Designing a minibinder for an Actinoplanes protein

The target is a DUF2141 domain-containing protein from Actinoplanes.

Target sequence: MRTSITATLGVTTALLGGVLTATPAEAATTTLRAKIQVCAHGNYTAYAKVVTSTGSAIKLTQVPQGQCWTDSILIDSGAYKVWLFGLYNVSHKGFNVNPYGNQALTNGGATTDPPAFSFEALGTTTSPTFSVRVIK

Starting binder: QYDKSSPEALLRAIAEMLENEFGITIEELLEKKRDDPEEVIDMLADFADDQGFSPEQISRLESALKKFVKKYLSQ

Modelled complex:
Amino acid sequence: MRTSITATLGVTTALLGGVLTATPAEAATTTLRAKIQVCAHGNYTAYAKVVTSTGSAIKLTQVPQGQCWTDSILIDSGAYKVWLFGLYNVSHKGFNVNPYGNQALTNGGATTDPPAFSFEALGTTTSPTFSVRVIK
Amino acid sequence: QYDKSSPEALLRAIAEMLENEFGITIEELLEKKRDDPEEVIDMLADFADDQGFSPEQISRLESALKKFVKKYLSQ
């Protein structure tokens, strides 16, 4: 059985926040801070995954229904994508709110932090929808 | 009332409610979820919960949905 719950994230880079410096290898690329807010404004828990230009997948904080939360993660200066997910209320399995992701969140070649984004999970687990806005 | 309904009767009830509210059939949901058709069980369990089905009724519904999806996949 293939479940709708996303595979376990094998990347823990989100836990490295707080004390970060460029190393000589990272000094060839700029380390940037991406701020990503998720608001669970549908009838379900929501969370985001960030896929960086190196293919790393970072699962962000699960946000309970009715709440917002902002994660801060480190990325390289390359492009990144944000995928928005929900959890089914009965099974607790994950599902894609936006199955195509937000491909427009590209920072290719950037030397400054990208804008902060807010992803609003809306609707119901039967008919989910979303919105995206810049918050800074 | 769905208190003593068979799993199959619950499946028919939820299919009717789905069509009434969204204008779609379970088969249409299965086509939309062709990469993971068993996800439809999760969707319809949530929908049944929203419609006021008890946990026991949802469990029986899931039993019927598993058979339905398995049969669909064998075609």

All structures and binding outcomes here are computer predictions, not measurements.

1. What happens when the starting binder takes D36N and D42L together? D36, in a loop, has no steady target contact. D42, on helix 3, packs against target Y88 and S91, hydrogen-bonds to S91 and forms a salt bridge with K93. The predicted effect is strongly negative, leaving no reliable binding pose. Leucine cannot make those polar bonds, which may matter, but the two changes cannot be judged separately.

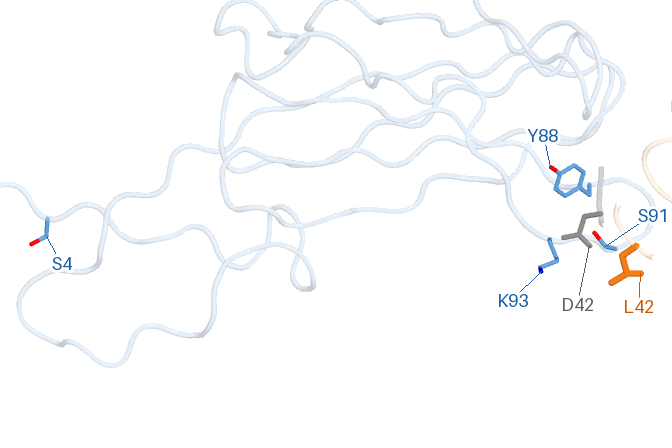
D42L beside target S4, Y88, S91 and K93, with the old side chain gray, the new one orange and target residues blue. These views use one predicted model apiece and draw its polar contacts as dashes; a bond that most other predictions lack is treated as absent in the text.

2. How does M43E fare, on helix 3, where methionine packs against target Y88? It is expected to hurt badly, and the binder finds no convincing placement. A charged carboxylate is probably a poor substitute for a nonpolar side chain against this aromatic ring.

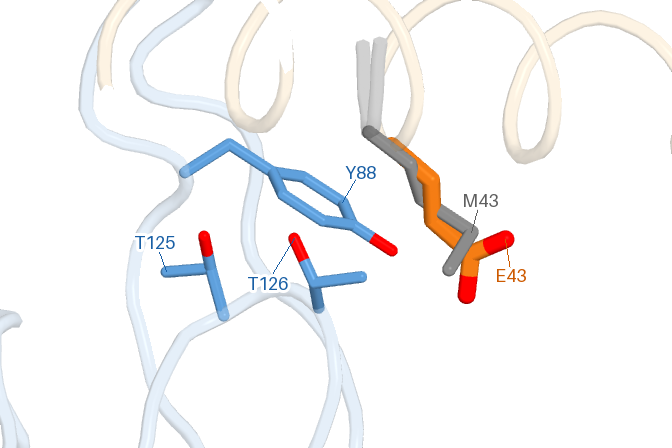
M43E with target Y88, T125 and T126.

3. What does E62D do on helix 4, where glutamate only grazes target V90? The change is predicted to be harmless, though no gain. The shorter aspartate has no lasting target contact, suggesting that the original touch contributes little.

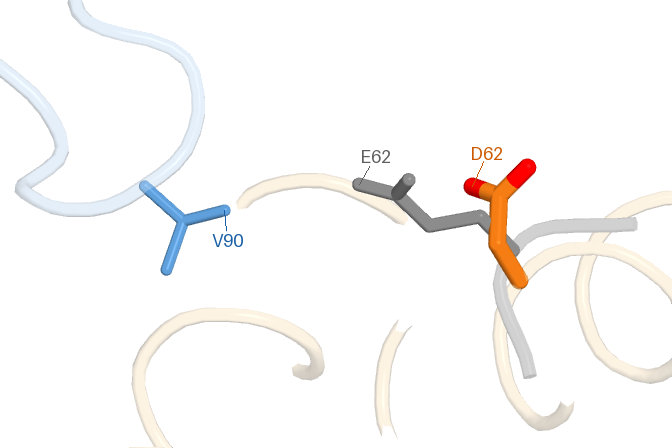
E62D near target V90.

4. What about R60K, at a helix 4 position with no steady target contact? Predicted binding stays about the same. Lysine keeps the positive charge and likewise stays clear of the target, so the parent is still the starting design.

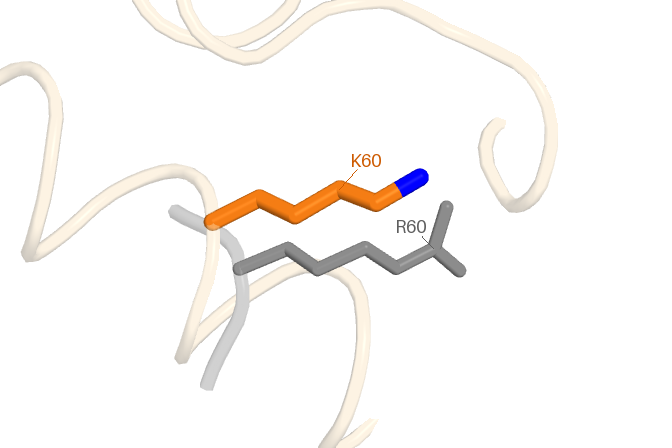
R60K, with no target residue close enough to show.

5. What follows from F47A, where the helix 3 phenylalanine just brushes target T126? The calculation disfavors it and yields no dependable pose. So light a contact hardly explains the loss. The ring may instead support the binder's own fold.

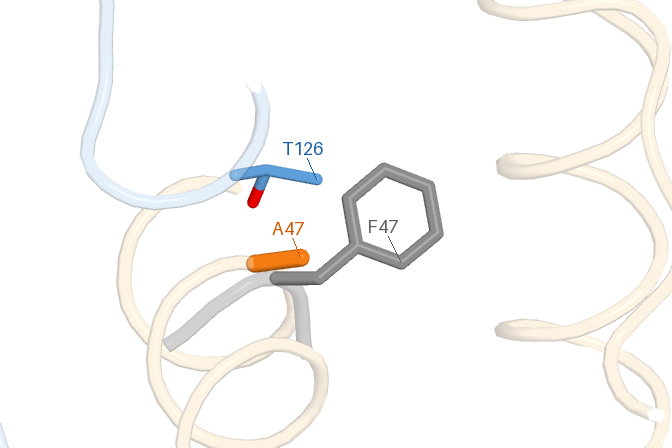
F47A near target T126.

6. How do F22Y and D46Q perform together? F22, on helix 1, rests against target T126. D46, on helix 3, packs against target Y88, N89 and T125, and hydrogen-bonds to T125 and the backbone of N89 and V90. The pair is predicted to diminish binding sharply, with no trustworthy pose. Longer, neutral glutamine probably fits aspartate's bonding network poorly, although F22Y may share the blame.

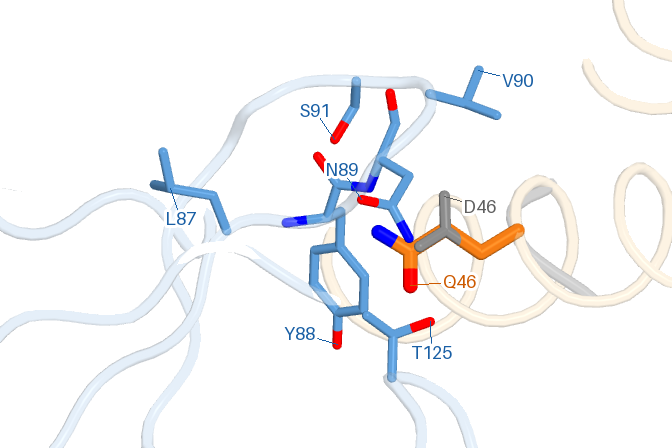
D46Q laid onto the parent's pose, with target L87, Y88, N89, V90, S91 and T125.

7. What comes of combining F22Q and E39K? F22 lies against target T126, while E39, on helix 3, packs against and hydrogen-bonds to target Y88. The predicted effect is negative, and the binder's placement becomes uncertain. Losing the ring at 22 or reversing the charge at 39 could each be responsible.

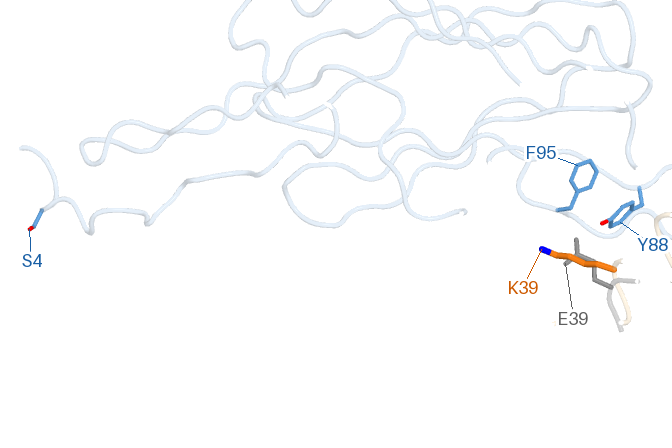
E39K with target S4, Y88 and F95.

8. How does the binder respond to E38S, at a helix 3 position that makes no consistent target contact? The predicted effect is neutral. Serine makes none either, and although binder M43 now also reaches target T126, that brings no clear benefit. The parent stays.

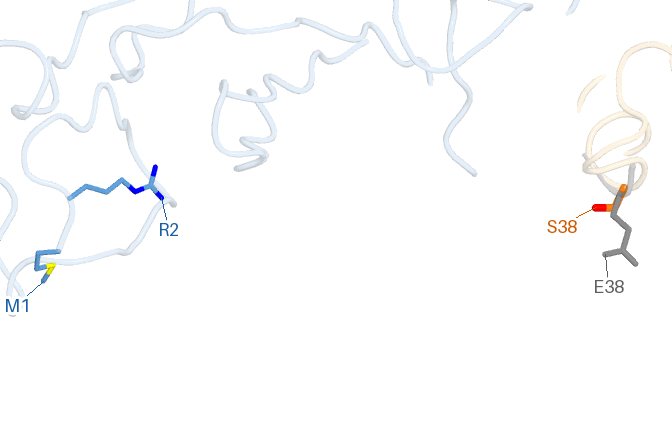
E38S with target M1 and R2.

9. What does D42Y do, replacing the aspartate that contacts target Y88, S91 and K93? It is predicted to boost binding and becomes the new parent. Tyrosine packs against all three residues, and binder M43 gains contact with target T126. The broad ring seems to more than repay the lost hydrogen bond and salt bridge, so those bonds alone are unlikely to explain trial 1.

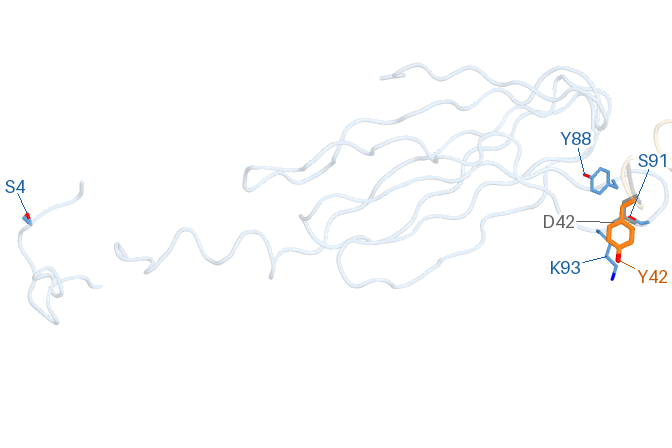
D42Y with target S4, Y88, S91 and K93.

10. What about E39Y, in place of the glutamate that packs against and hydrogen-bonds to target Y88? The change is expected to hurt. Tyrosine still packs on Y88 but hydrogen-bonds to the backbone of target G94 instead. Its bulk may suit this spot less well, though the contacts give no clear explanation.

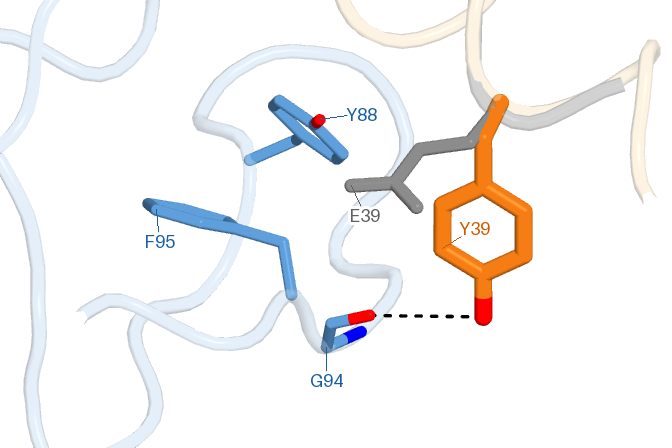
E39Y with target Y88, G94 and F95.

11. How does A45G fare, on helix 3, where alanine sits against target V90? It is predicted to be harmful. Glycine scarcely reaches the valine. Removing the methyl group probably costs nonpolar contact, and glycine also tends to loosen helices.

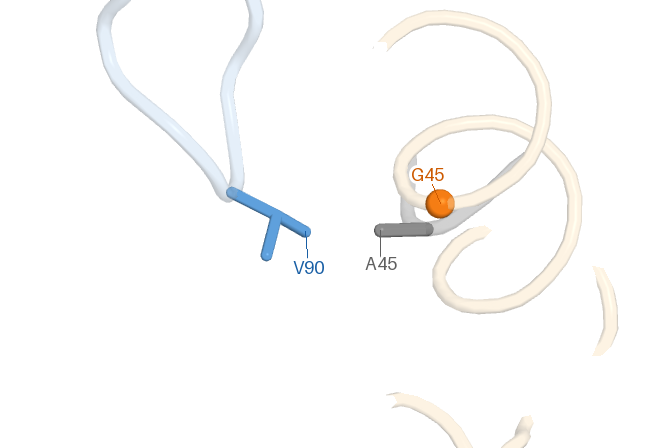
A45G beside target V90.

12. What is the effect of M43F, where methionine now touches target Y88 and T126? The calculation favors it, and it is carried forward with Y42. Phenylalanine keeps both contacts, while binder D46 stops packing on target T125 but still hydrogen-bonds to it. A rigid nonpolar ring likely fills this space better than flexible methionine, consistent with the poor showing of glutamate here.

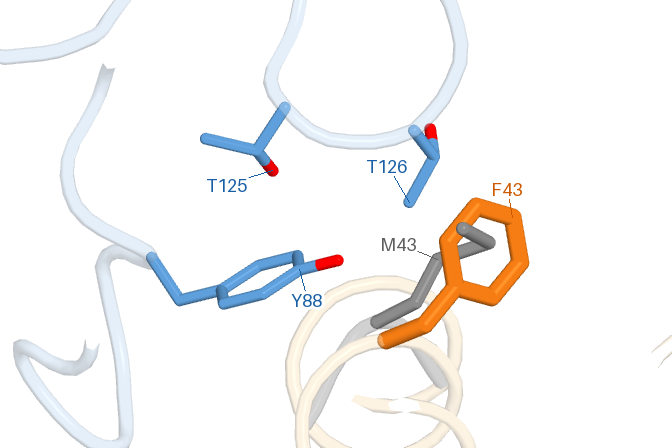
M43F with target Y88, T125 and T126.

13. What happens with F22H and E39V together? In this parent, F22 only skims target T126 and S127, and E39 keeps its packing and hydrogen bond with target Y88. The pair is predicted to diminish binding. Histidine skims the same two residues, whereas valine loses the hydrogen bond and hardly reaches Y88. That points toward position 39, without clearing F22H.

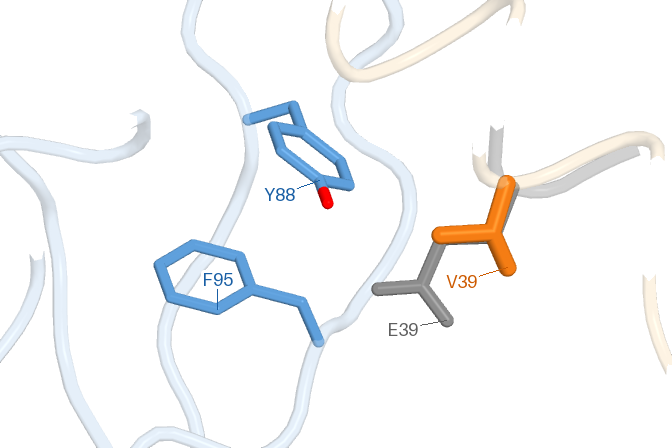
E39V with target Y88 and F95.

14. What does F47Y do to the phenylalanine's faint contact with target T126? The calculation is essentially indifferent, and the change is not kept. Tyrosine packs more fully against T126. Set beside F47A, this suggests that having a ring matters more than the extra contact.

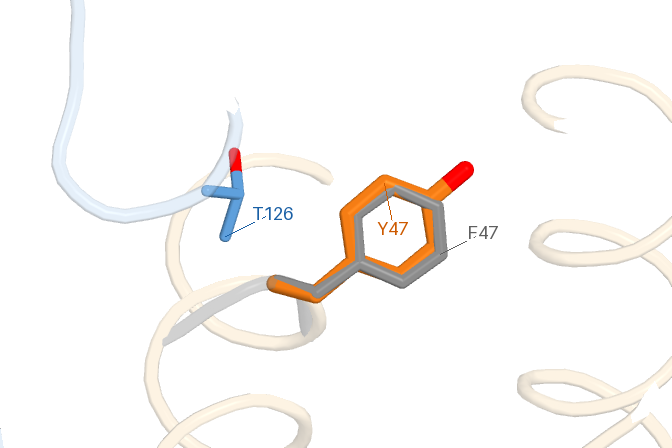
F47Y beside target T126.

15. How does A45R compare with the alanine lying against target V90? It is predicted to be harmless but no improvement, so the parent stands. Arginine also packs against V90, presumably through the nonpolar part of its side chain. The position appears to have room for a long residue.

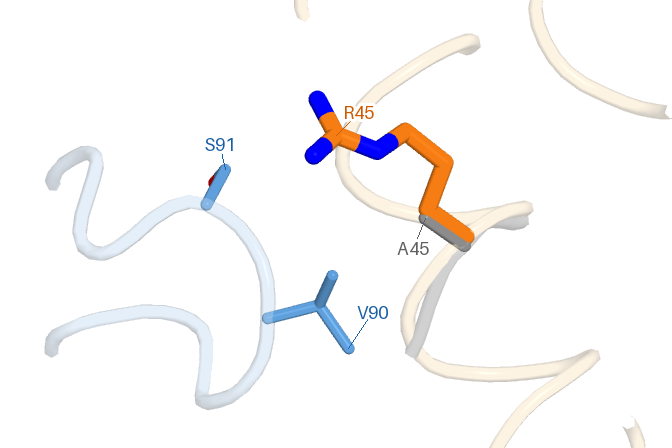
A45R with target V90 and S91.

16. What results from D46I with D49R? D46 packs against target Y88 and N89 and hydrogen-bonds to T125 and the N89 and V90 backbone. D49, a turn along helix 3, rests on target V90. The predicted effect is severely negative, with no credible pose. Isoleucine's side chain cannot hydrogen-bond, which is a likely cause, but the charge reversal at 49 may contribute.

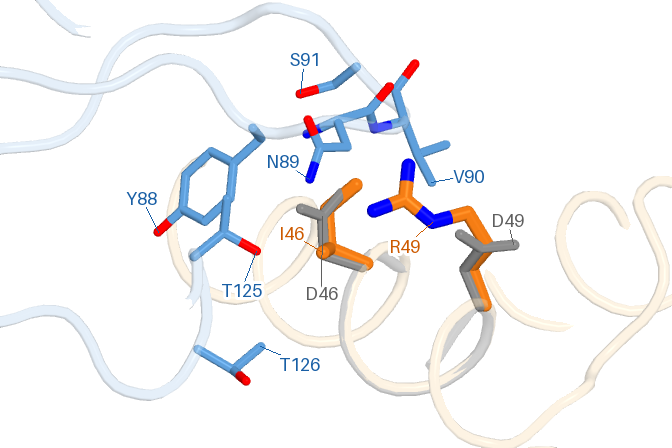
D46I and D49R laid onto the parent's pose, with target Y88, N89, V90, S91, T125 and T126.

17. How do E39Q and A45F fare together, replacing the glutamate bonded to target Y88 and the alanine against target V90? They are predicted to be helpful, and both enter the parent. Q39 trades its Y88 contacts for a hydrogen bond to the target G94 backbone, F45 packs on V90, and binder D50 gains a hydrogen bond to target T126. The ring may cover V90 better, but neither change can be credited alone. Y39 also bonded to G94, so that bond is no guarantee of a gain.

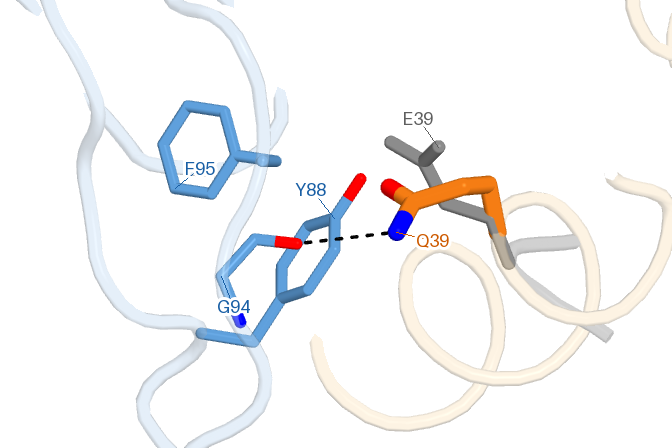
E39Q with target Y88, G94 and F95.

18. What about F22N with Y42M? F22 lightly touches target T126 and S127, and Y42 packs against target Y88, S91 and K93. The calculation strongly disfavors the pair. The pose shifts and N22 has no steady target contact, although M42 meets the same three residues. Methionine may brace them less well than a ring, or losing F22 may unsettle the binder's fold.

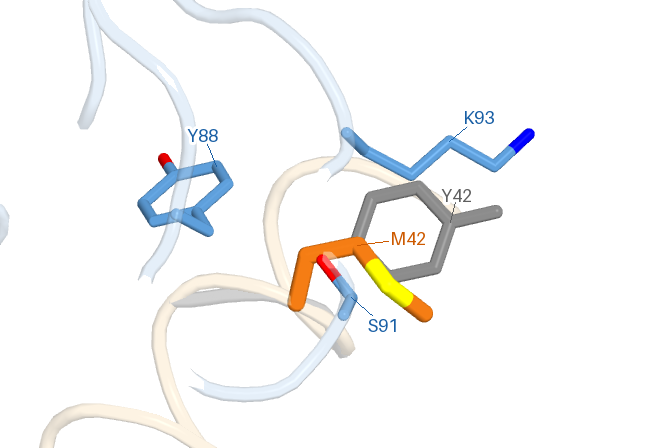
Y42M with target Y88, S91 and K93, with the parent laid onto the new pose.

19. What does F43M do in the current parent, where phenylalanine packs against target Y88 and T126? Restoring methionine is expected to hurt, so F43 stays. M43 touches both residues, binder Q39 gains a hydrogen bond to target Y88, and binder F47 packs on target T126. However, binder D50 loses its bond to T126. As in trial 12, the ring seems the better fit.

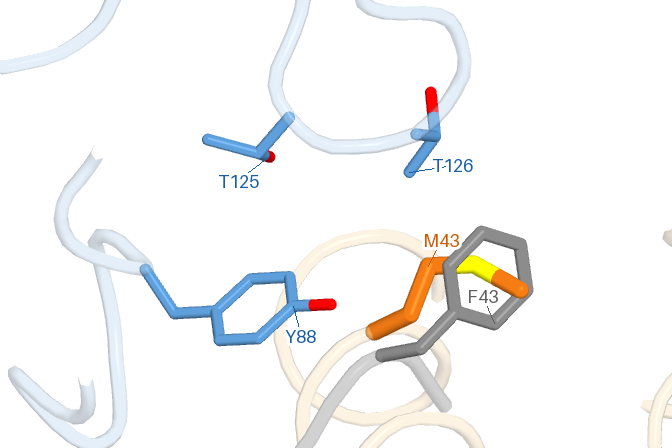
F43M with target Y88, T125 and T126.

The best design is the one from trial 17, carrying E39Q, D42Y, M43F and A45F. It is predicted to bind far better than the start, with a confidently modelled interface.

Final binder: QYDKSSPEALLRAIAEMLENEFGITIEELLEKKRDDPEQVIYFLFDFADDQGFSPEQISRLESALKKFVKKYLSQ

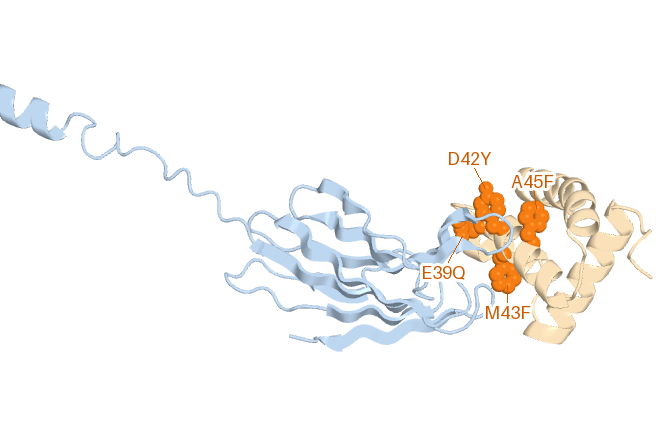
The whole final complex, with the target pale blue, the binder pale orange and side chains that differ from the start as orange spheres.

The predictions favor a binder that lays helix 3 across the target's Y88 to G94 stretch and its T125 and T126 loop. Aromatic side chains do well at binder positions 42 and 43, with tyrosine against target Y88, S91 and K93, and phenylalanine against Y88 and T126. Target V90 is covered by binder F45, D49 and helix 4's I58. Position 45 accepts alanine, arginine or phenylalanine, but glycine is disfavored.

Among the polar contacts, the predictions favor keeping binder D46, which bonds to target T125 and the N89 and V90 backbone. Both replacements fare very poorly, though each comes with a second change. Binder D50 bonds to target T126, and glutamine at binder position 39, tested only alongside F45, bonds to the target G94 backbone.

The calculations argue against glutamate at binder position 43, tyrosine at 39 and alanine in place of the ring at 47. F22 is prudent to keep, since every paired change that removes it is disfavored. The substitutions tried at binder positions 38, 60 and 62 make little predicted difference.